# Minibinder variants against a bacterial Norphogenetic protein

Target, Norphogenetic protein: MGVMPECYLMNTVIILASGPSLTLADCDTAINSRLPVIAVNSTWEAVPECGYIYAGDYRWWKYNIDKLPEGPERWTCNKLAQEGFGINYHQPQYTGGYNSGLRAIMFAEYMGAKNILILGYDCSVADGLHWHGQHTMTGNPTELLTKIWQSEFLSLSHYLDGKARVFNCSRKTALDCFPIFSFGEALELV

Starting binder: MITHEDEEDLNLKVRVGTEDFELVYQSHSMEIKKYKPVSEKELEEAAIMAAEKFEEMAREIYA

Modelled complex:
Amino acid sequence: MGVMPECYLMNTVIILASGPSLTLADCDTAINSRLPVIAVNSTWEAVPECGYIYAGDYRWWKYNIDKLPEGPERWTCNKLAQEGFGINYHQPQYTGGYNSGLRAIMFAEYMGAKNILILGYDCSVADGLHWHGQHTMTGNPTELLTKIWQSEFLSLSHYLDGKARVFNCSRKTALDCFPIFSFGEALELV
Amino acid sequence: MITHEDEEDLNLKVRVGTEDFELVYQSHSMEIKKYKPVSEKELEEAAIMAAEKFEEMAREIYA
């Protein structure tokens, strides 16, 4: 059993997205860990005690900002949303995909995280649900969207090599470019 | 042919089209209209092109 550096023990972040595999038990476990929790898009509804709400789309902020709890910090990669709603802005160093789940990982790395645990990153539209928790009805292009997301995350994994470790703790996921662990296993390793 | 526009609510769209189909990509969604039979490979290539162009334009418009 190796000894982890102290910075890894202090720099672990959990990211929750709204893939169908995310459970309320996962949300409770995340909060009870006392680690920083980032909720992507509308995932905050399941975990309003999160420290951070992250979304990339101006339209998402326009429609949701009046509903949000006051406690979480509000962060975006969209400068126009920062200007329009007075929320915090971070421009990711890696810009290979305009995908809120991907950009939330970049935000966690920006926060100093060396270990990033992601859940609800199913990266499929199984059962007719968007993995961000927002259903988008556009005919039958869902398989193409899934392939685009998987390609974007693969490229991100190459960028993150040597910078941060991402643990895919999603209970069901098509995303295989990050090591897959159960949530409990990942929490023991960090 | 690839075009783009920024609509009301700052909602960037990218269109890729031929005489056989039109594909519209916008953040987290995609719409395809087929006028003639189109291979799955051709649609996949168009989707990738649209997503890459979307990212490029998002950097110019939103950053």

All structures and binding changes here were computed, not measured, and reflect how a prediction model scored each variant's interface.

## 1. N11Q

Binder N11, on the second strand, rested against target R59. Lengthening it with N11Q left predicted binding about the same, so the starting design was kept. The glutamine hydrogen-bonded to target R59, and binder D9 gained a salt bridge to the same arginine, but these additions brought no evident advantage.

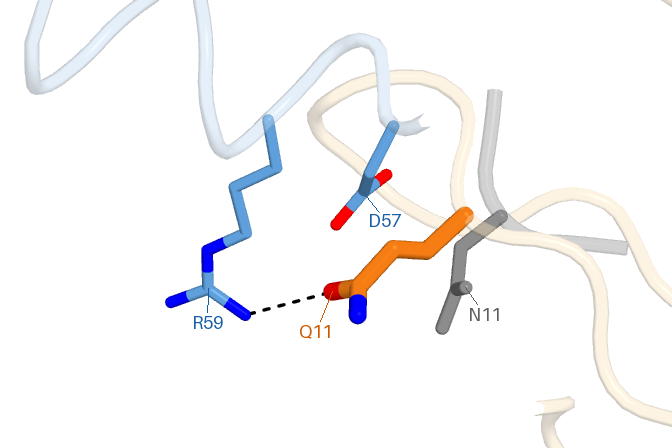
N11Q beside target D57 and R59, with the old side chain in gray, the new one in orange and target residues in blue. The close-ups each come from a single predicted structure, whose polar contacts are dashed; the text goes by what most predictions agree on, which may be fewer bonds.

## 2. S27R, H28L and M30I

In a binder loop, S27 grazed target D57 and Y98, while H28 lay near target D57, L145 and W149. Binder M30, on the fourth strand, sat against target P141, L144 and L145.

The three mutations together caused a large predicted loss and were dropped. The model could no longer place the binder reliably, so there were no new contacts to read and no way to single out a cause.

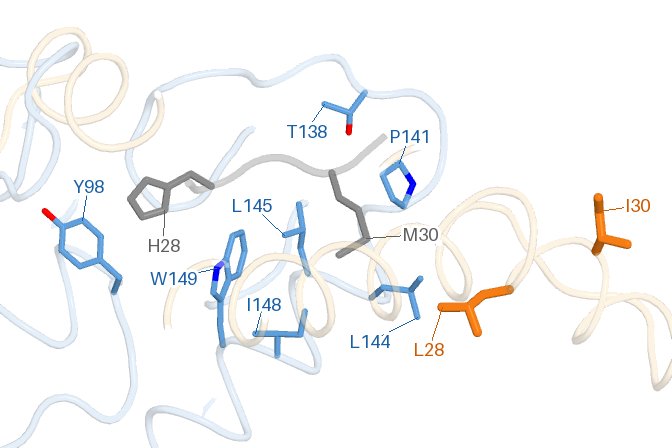
H28L and M30I overlaid on the earlier pose, near target Y98, P141, L144, L145 and W149.

## 3. H28N, E31H and I61Y

Binder H28 had only light contacts, E31 on the fourth strand had no steady partner, and I61 on the helix brushed target L80. Changing all three produced a variant level with the start by the score, and it was not adopted.

Binder N28 sat loosely near target N41, N99, S100 and W149, and H31 hydrogen-bonded to the backbone of target G128. Binder Y61 still only skimmed target L80, and D9 again paired with target R59. Histidine was apparently not essential at position 28.

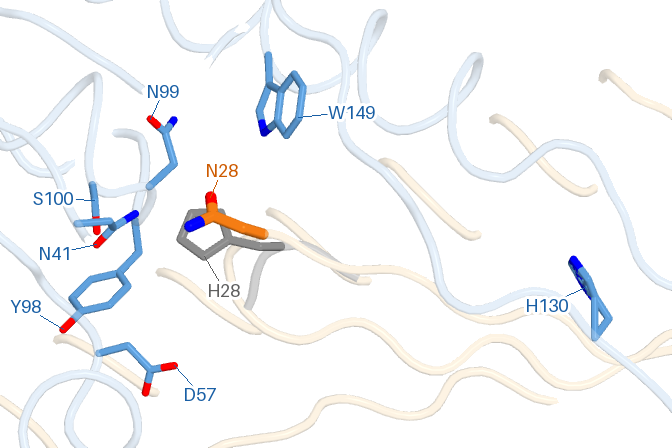
H28N among target N41, D57, N99, S100 and W149.

## 4. S27P

This variant put proline in place of binder S27, the loop serine just within reach of target D57 and Y98. It was far inferior by the score, with no dependable binding arrangement. Proline restricts the backbone and has neither a hydroxyl nor an amide hydrogen, so it may have disturbed the loop's shape or hydrogen bonding.

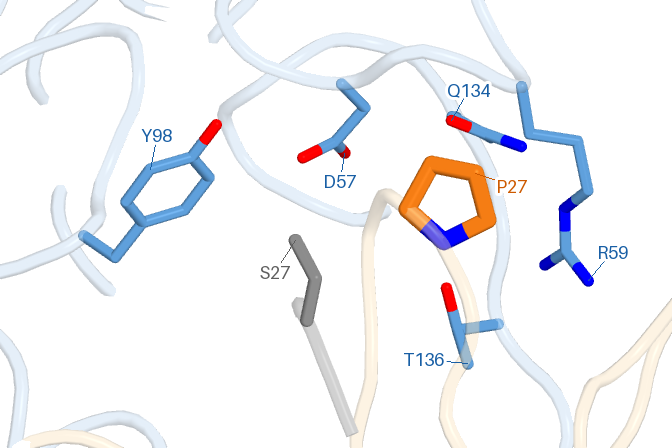
S27P overlaid on the earlier pose, near target D57, R59 and Y98.

## 5. H28E

Binder H28, at the fringe of target D57, L145 and W149, became glutamate. A large predicted loss followed, and the binder's placement turned uncertain. A negative charge near target D57 may have been more than the starting interface could absorb.

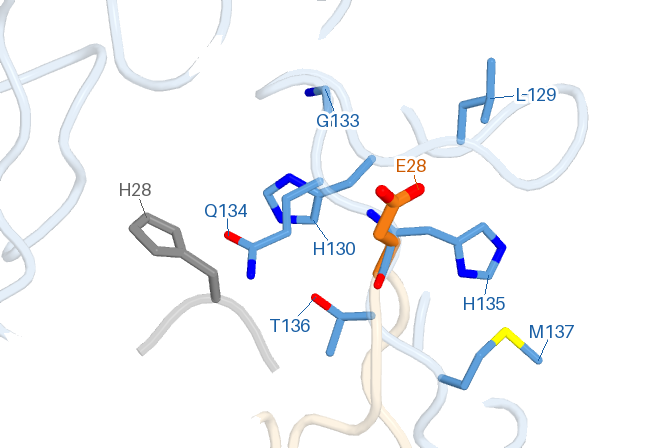
H28E overlaid on the earlier pose, with target H130, Q134, H135 and T136.

## 6. H28S and F54L

Here the lightly engaged binder H28 became serine, while F54, a helix residue lying against target Y98, became leucine. The pair proved far inferior to the start by the score. With two mutations and no trustworthy complex, this variant alone could not show which was responsible.

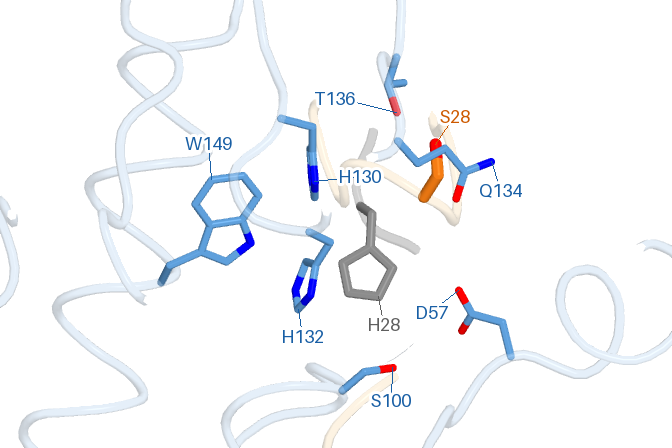
H28S overlaid on the earlier pose, near target D57, S100, H132 and W149.

## 7. Y62M

Near the end of the binder's helix, Y62 nestled against target N78, L80 and Y98, and its backbone hydrogen-bonded to that of target K79. Swapping it for methionine gave a large predicted loss.

No convincing complex emerged. Methionine can make the same backbone bond, so the likelier cause was the side chain: a thin, flexible one may not span the surface that the broad ring covered.

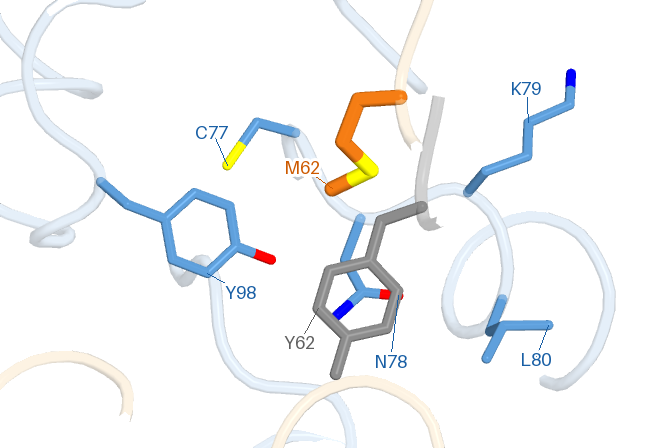
Y62M beside target N78, K79, L80 and Y98.

## 8. Y25F and A63S

Y25F removed the hydroxyl from a third-strand residue that leaned on target L145. A63S added one to the binder's last residue, which grazed target K79, Y89 and Q91. The result was far inferior by the score and could not be positioned with confidence. The earlier contacts did not explain why such small changes cost so much.

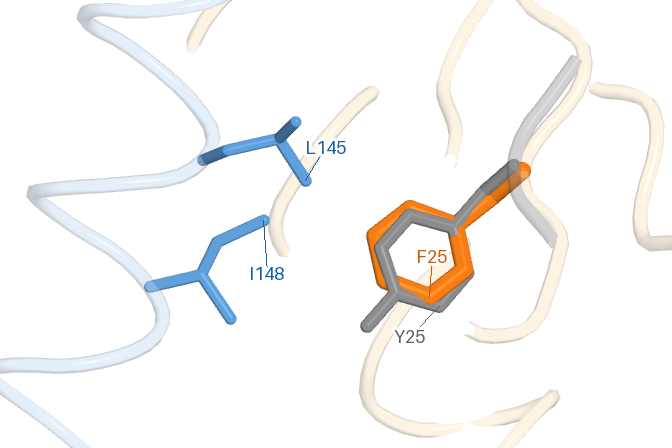
Y25F overlaid on the earlier pose, beside target L145 and I148.

## 9. F54L

Binder F54, in contact with target Y98, was now changed to leucine alone. This was enough for a large predicted loss and an unresolved complex, so variant 6 said little about H28S. Leucine is hydrophobic too, which suggests that the size or flat aromatic face of phenylalanine mattered against the target's tyrosine.

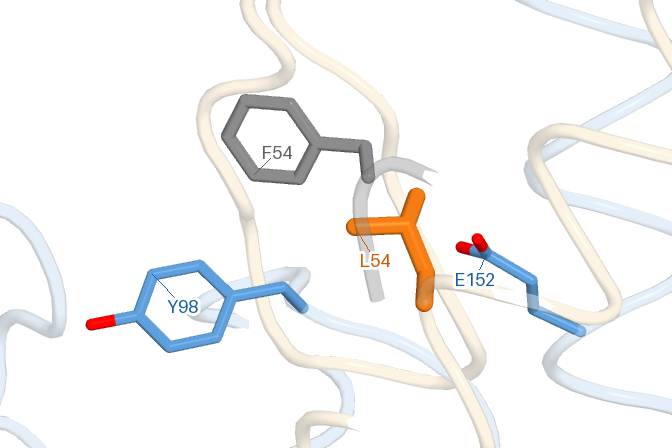
F54L overlaid on the earlier pose, with target Y98 and E152.

## 10. M30N

Binder M30 covered target P141, L144 and L145. With asparagine there, the design was far inferior by the score and had no settled position on the target. Those three target residues form a nonpolar patch, and a short amide would probably cover it poorly while finding few hydrogen-bond partners to replace water.

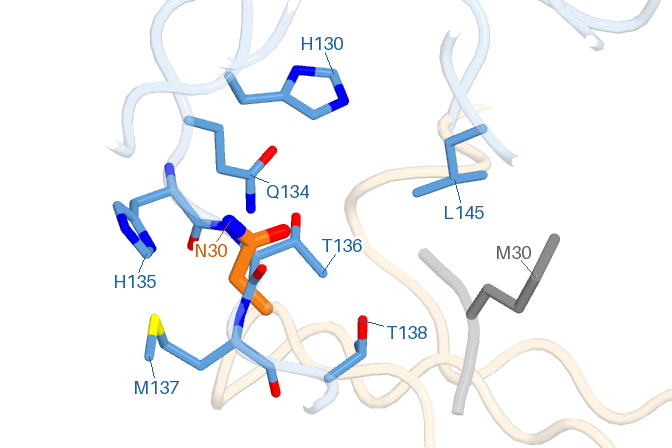
M30N overlaid on the earlier pose, near target H130, T136, T138 and L145.

## 11. E31H and A47Y

Binder E31 had no lasting target contact, whereas A47 on the helix sat against target L144. Mutating both led to a large predicted loss, with no reliable structure to inspect. Since E31H had been tolerated in variant 3, suspicion fell on A47Y, whose ring may not have fitted where a methyl group met the target's helix.

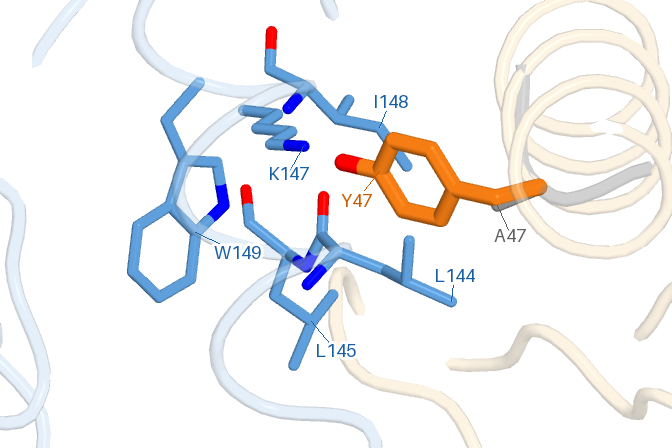
A47Y overlaid on the earlier pose, beside target L144, K147 and I148.

## 12. L10F, Y25T and A63T

On the binder, L10 of the second strand touched target Y58 and L80, Y25 met target L145, and A63 lay loosely by target K79, Y89 and Q91. This triple mutation was far inferior by the score, leaving the start as the best design so far.

The complex was too uncertain to interpret. Positions 25 and 63 had also changed together in variant 8, but neither variant separated their effects.

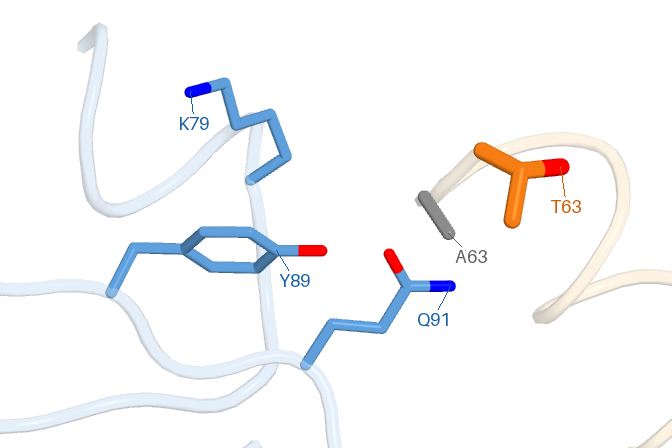
A63T overlaid on the earlier pose, near target K79, Y89 and Q91.

## 13. E55N

From the binder's helix, E55 lay against target loop residues T95 and G97 and formed a salt bridge with target R103. Replacing it with asparagine brought a large predicted gain, and this became the best design so far.

Binder N55 hydrogen-bonded to target E152 and the backbone of target G96, and rested against target Y98. Elsewhere, binder S27 gained contact with target N99 and a backbone hydrogen bond with W149, and binder Y62 gained one with target Q91. Packing of binder F54 against target Y98, and of binder Y62 against target L80, dropped away in this model.

Glycines leave a loop's backbone accessible, and a short amide can both donate and accept hydrogen bonds. That fit was probably worth more than the salt bridge it replaced.

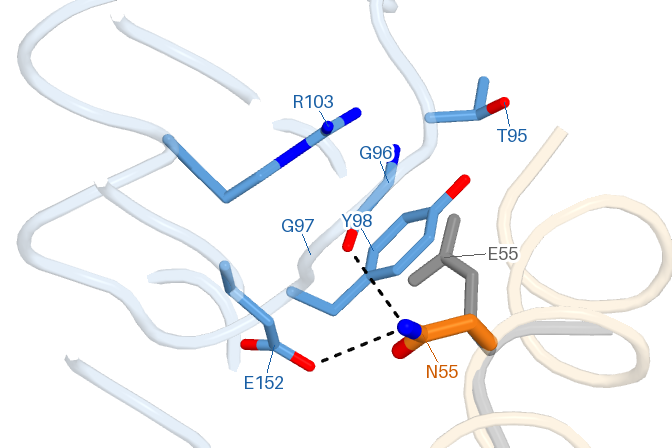
E55N with target T95, G96, G97, Y98, R103 and E152.

## 14. L10K and H28E

With N55 in place, binder L10 still touched target Y58 and L80, and binder H28 now hydrogen-bonded to target D57. The double mutation was superior by the score, and both changes were carried forward.

Binder K10 kept the leucine's partners, presumably through the hydrocarbon stretch of its side chain. E28 lay against target N99 and S100, hydrogen-bonding to target N41 and to both the side chain and backbone of S100. The binder's own R59 gained a hydrogen bond to target T95, while its S27 lost contact with target N99.

H28E alone had caused a large predicted loss in variant 5. Perhaps an interface anchored by N55 let the glutamate reach donors that offset its charge, although the gain could also have come from L10K.

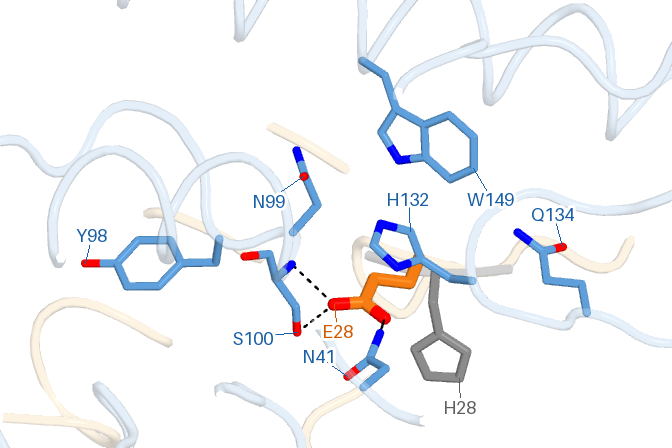
H28E among target N41, N99, S100, H132 and W149.

## 15. D6L, Y25M and I61W

In the best design so far, binder D6 on the first strand formed a salt bridge with target R59. Binder Y25 lay against target L145 and I148, and I61 skimmed target L80. Changing the three gave a predicted gain, and all were kept.

The new side chains made only glancing contacts: L6 and W61 with target L80, and M25 with target L145. Binder E7 took up a salt bridge with target R59, and S27 hydrogen-bonded to target D57 and settled against Y98. Some contacts disappeared, including the salt bridge from binder D9 to target K62. The benefit may have been indirect, and it could not be assigned to one mutation.

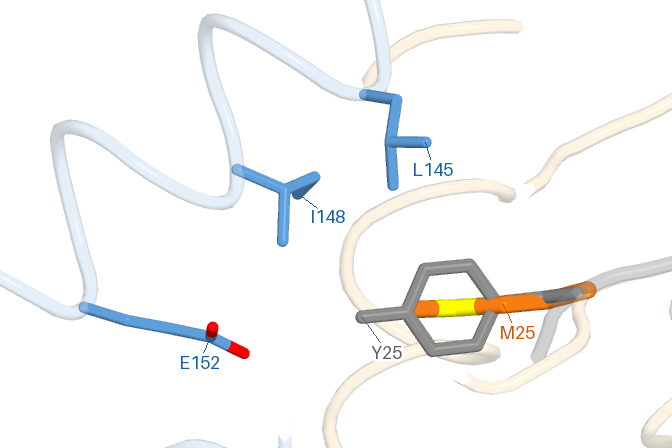
Y25M beside target L145, I148 and E152.

## 16. E7Y and M30F

Binder E7 was paired with target R59, and M30 still covered target P141, L144 and L145. Making both aromatic was inferior by the score, so neither mutation was retained.

Y7 found no steady partner. F30 kept target L144 and L145 but traded P141 for I148, and binder A63 lost its contact with target Q91. The missing salt bridge, a rigid ring's different fit on the patch, or both could account for the predicted loss.

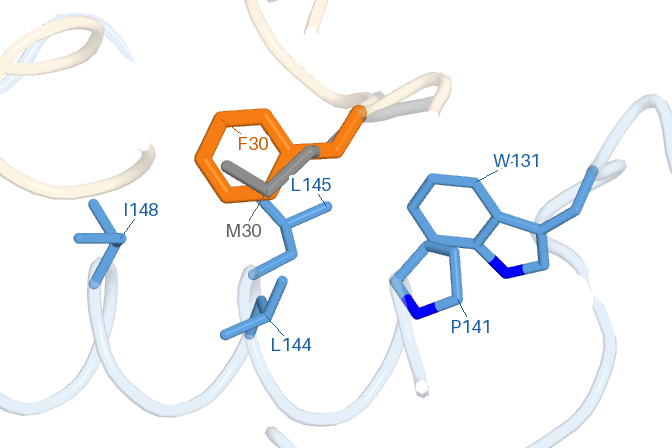
M30F with target P141, L144, L145 and I148.

## 17. E28H

Binder E28 hydrogen-bonded to target S100 and touched N99, H132 and W149, but also sat near the like charge of target D57. Restoring histidine made no appreciable difference by the score, and glutamate stayed.

H28 hydrogen-bonded to target D57 and lay against W149. The two residues seemed to be comparable ways of filling this site, which hints that L10K contributed in variant 14, though it was never tested alone.

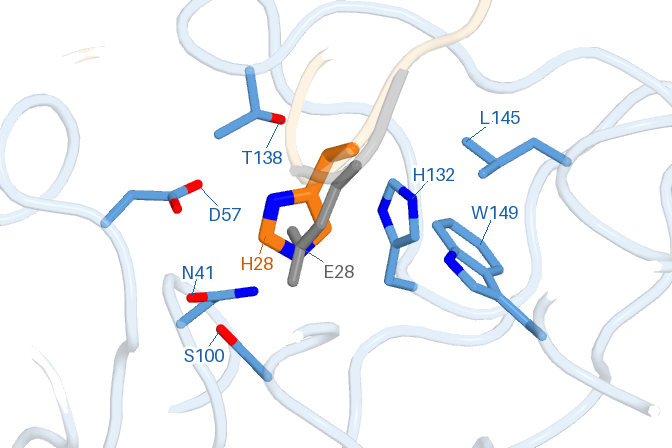
E28H near target N41, D57, S100, H132 and W149.

## The final design and what the predictions favor

The best design overall was variant 15, carrying D6L, L10K, Y25M, H28E, E55N and I61W. It was far superior to the start by the score, with a confidently modelled interface.

Final binder: MITHELEEDKNLKVRVGTEDFELVMQSESMEIKKYKPVSEKELEEAAIMAAEKFNEMAREWYA

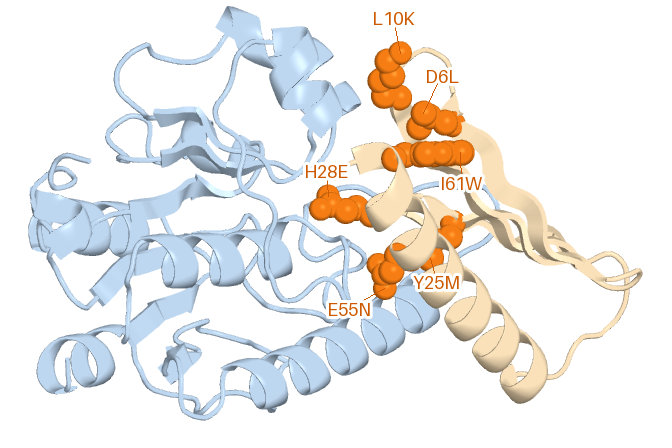
The final complex, with the target in pale blue, the binder in pale orange and the side chains that differ from the start as orange spheres.

The predictions favor a binder helix fitted closely to the target loop from T95 to Y98. The clearest preference is for a short neutral amide over glutamate at binder position 55, where the final asparagine bonded to the backbone of target G96 and Y98. Aromatic rings are favored at binder positions 54 and 62, both of which met target Y98 in the final complex.

For the nonpolar target patch of P141, L144, L145 and I148, the predictions favor a flexible hydrophobic methionine at binder position 30 and probably a small residue at 47. In the binder's loop, serine suits position 27, and either histidine or glutamate suits 28 in the final setting. Acidic binder residues near target R59 and K147 accompanied the best design, though their contributions were not isolated.

The changes to avoid, judging by single mutations of the starting binder, are proline at 27, a short polar residue at 30, loss of the ring at 54 or 62, and glutamate at 28 without the other supporting changes.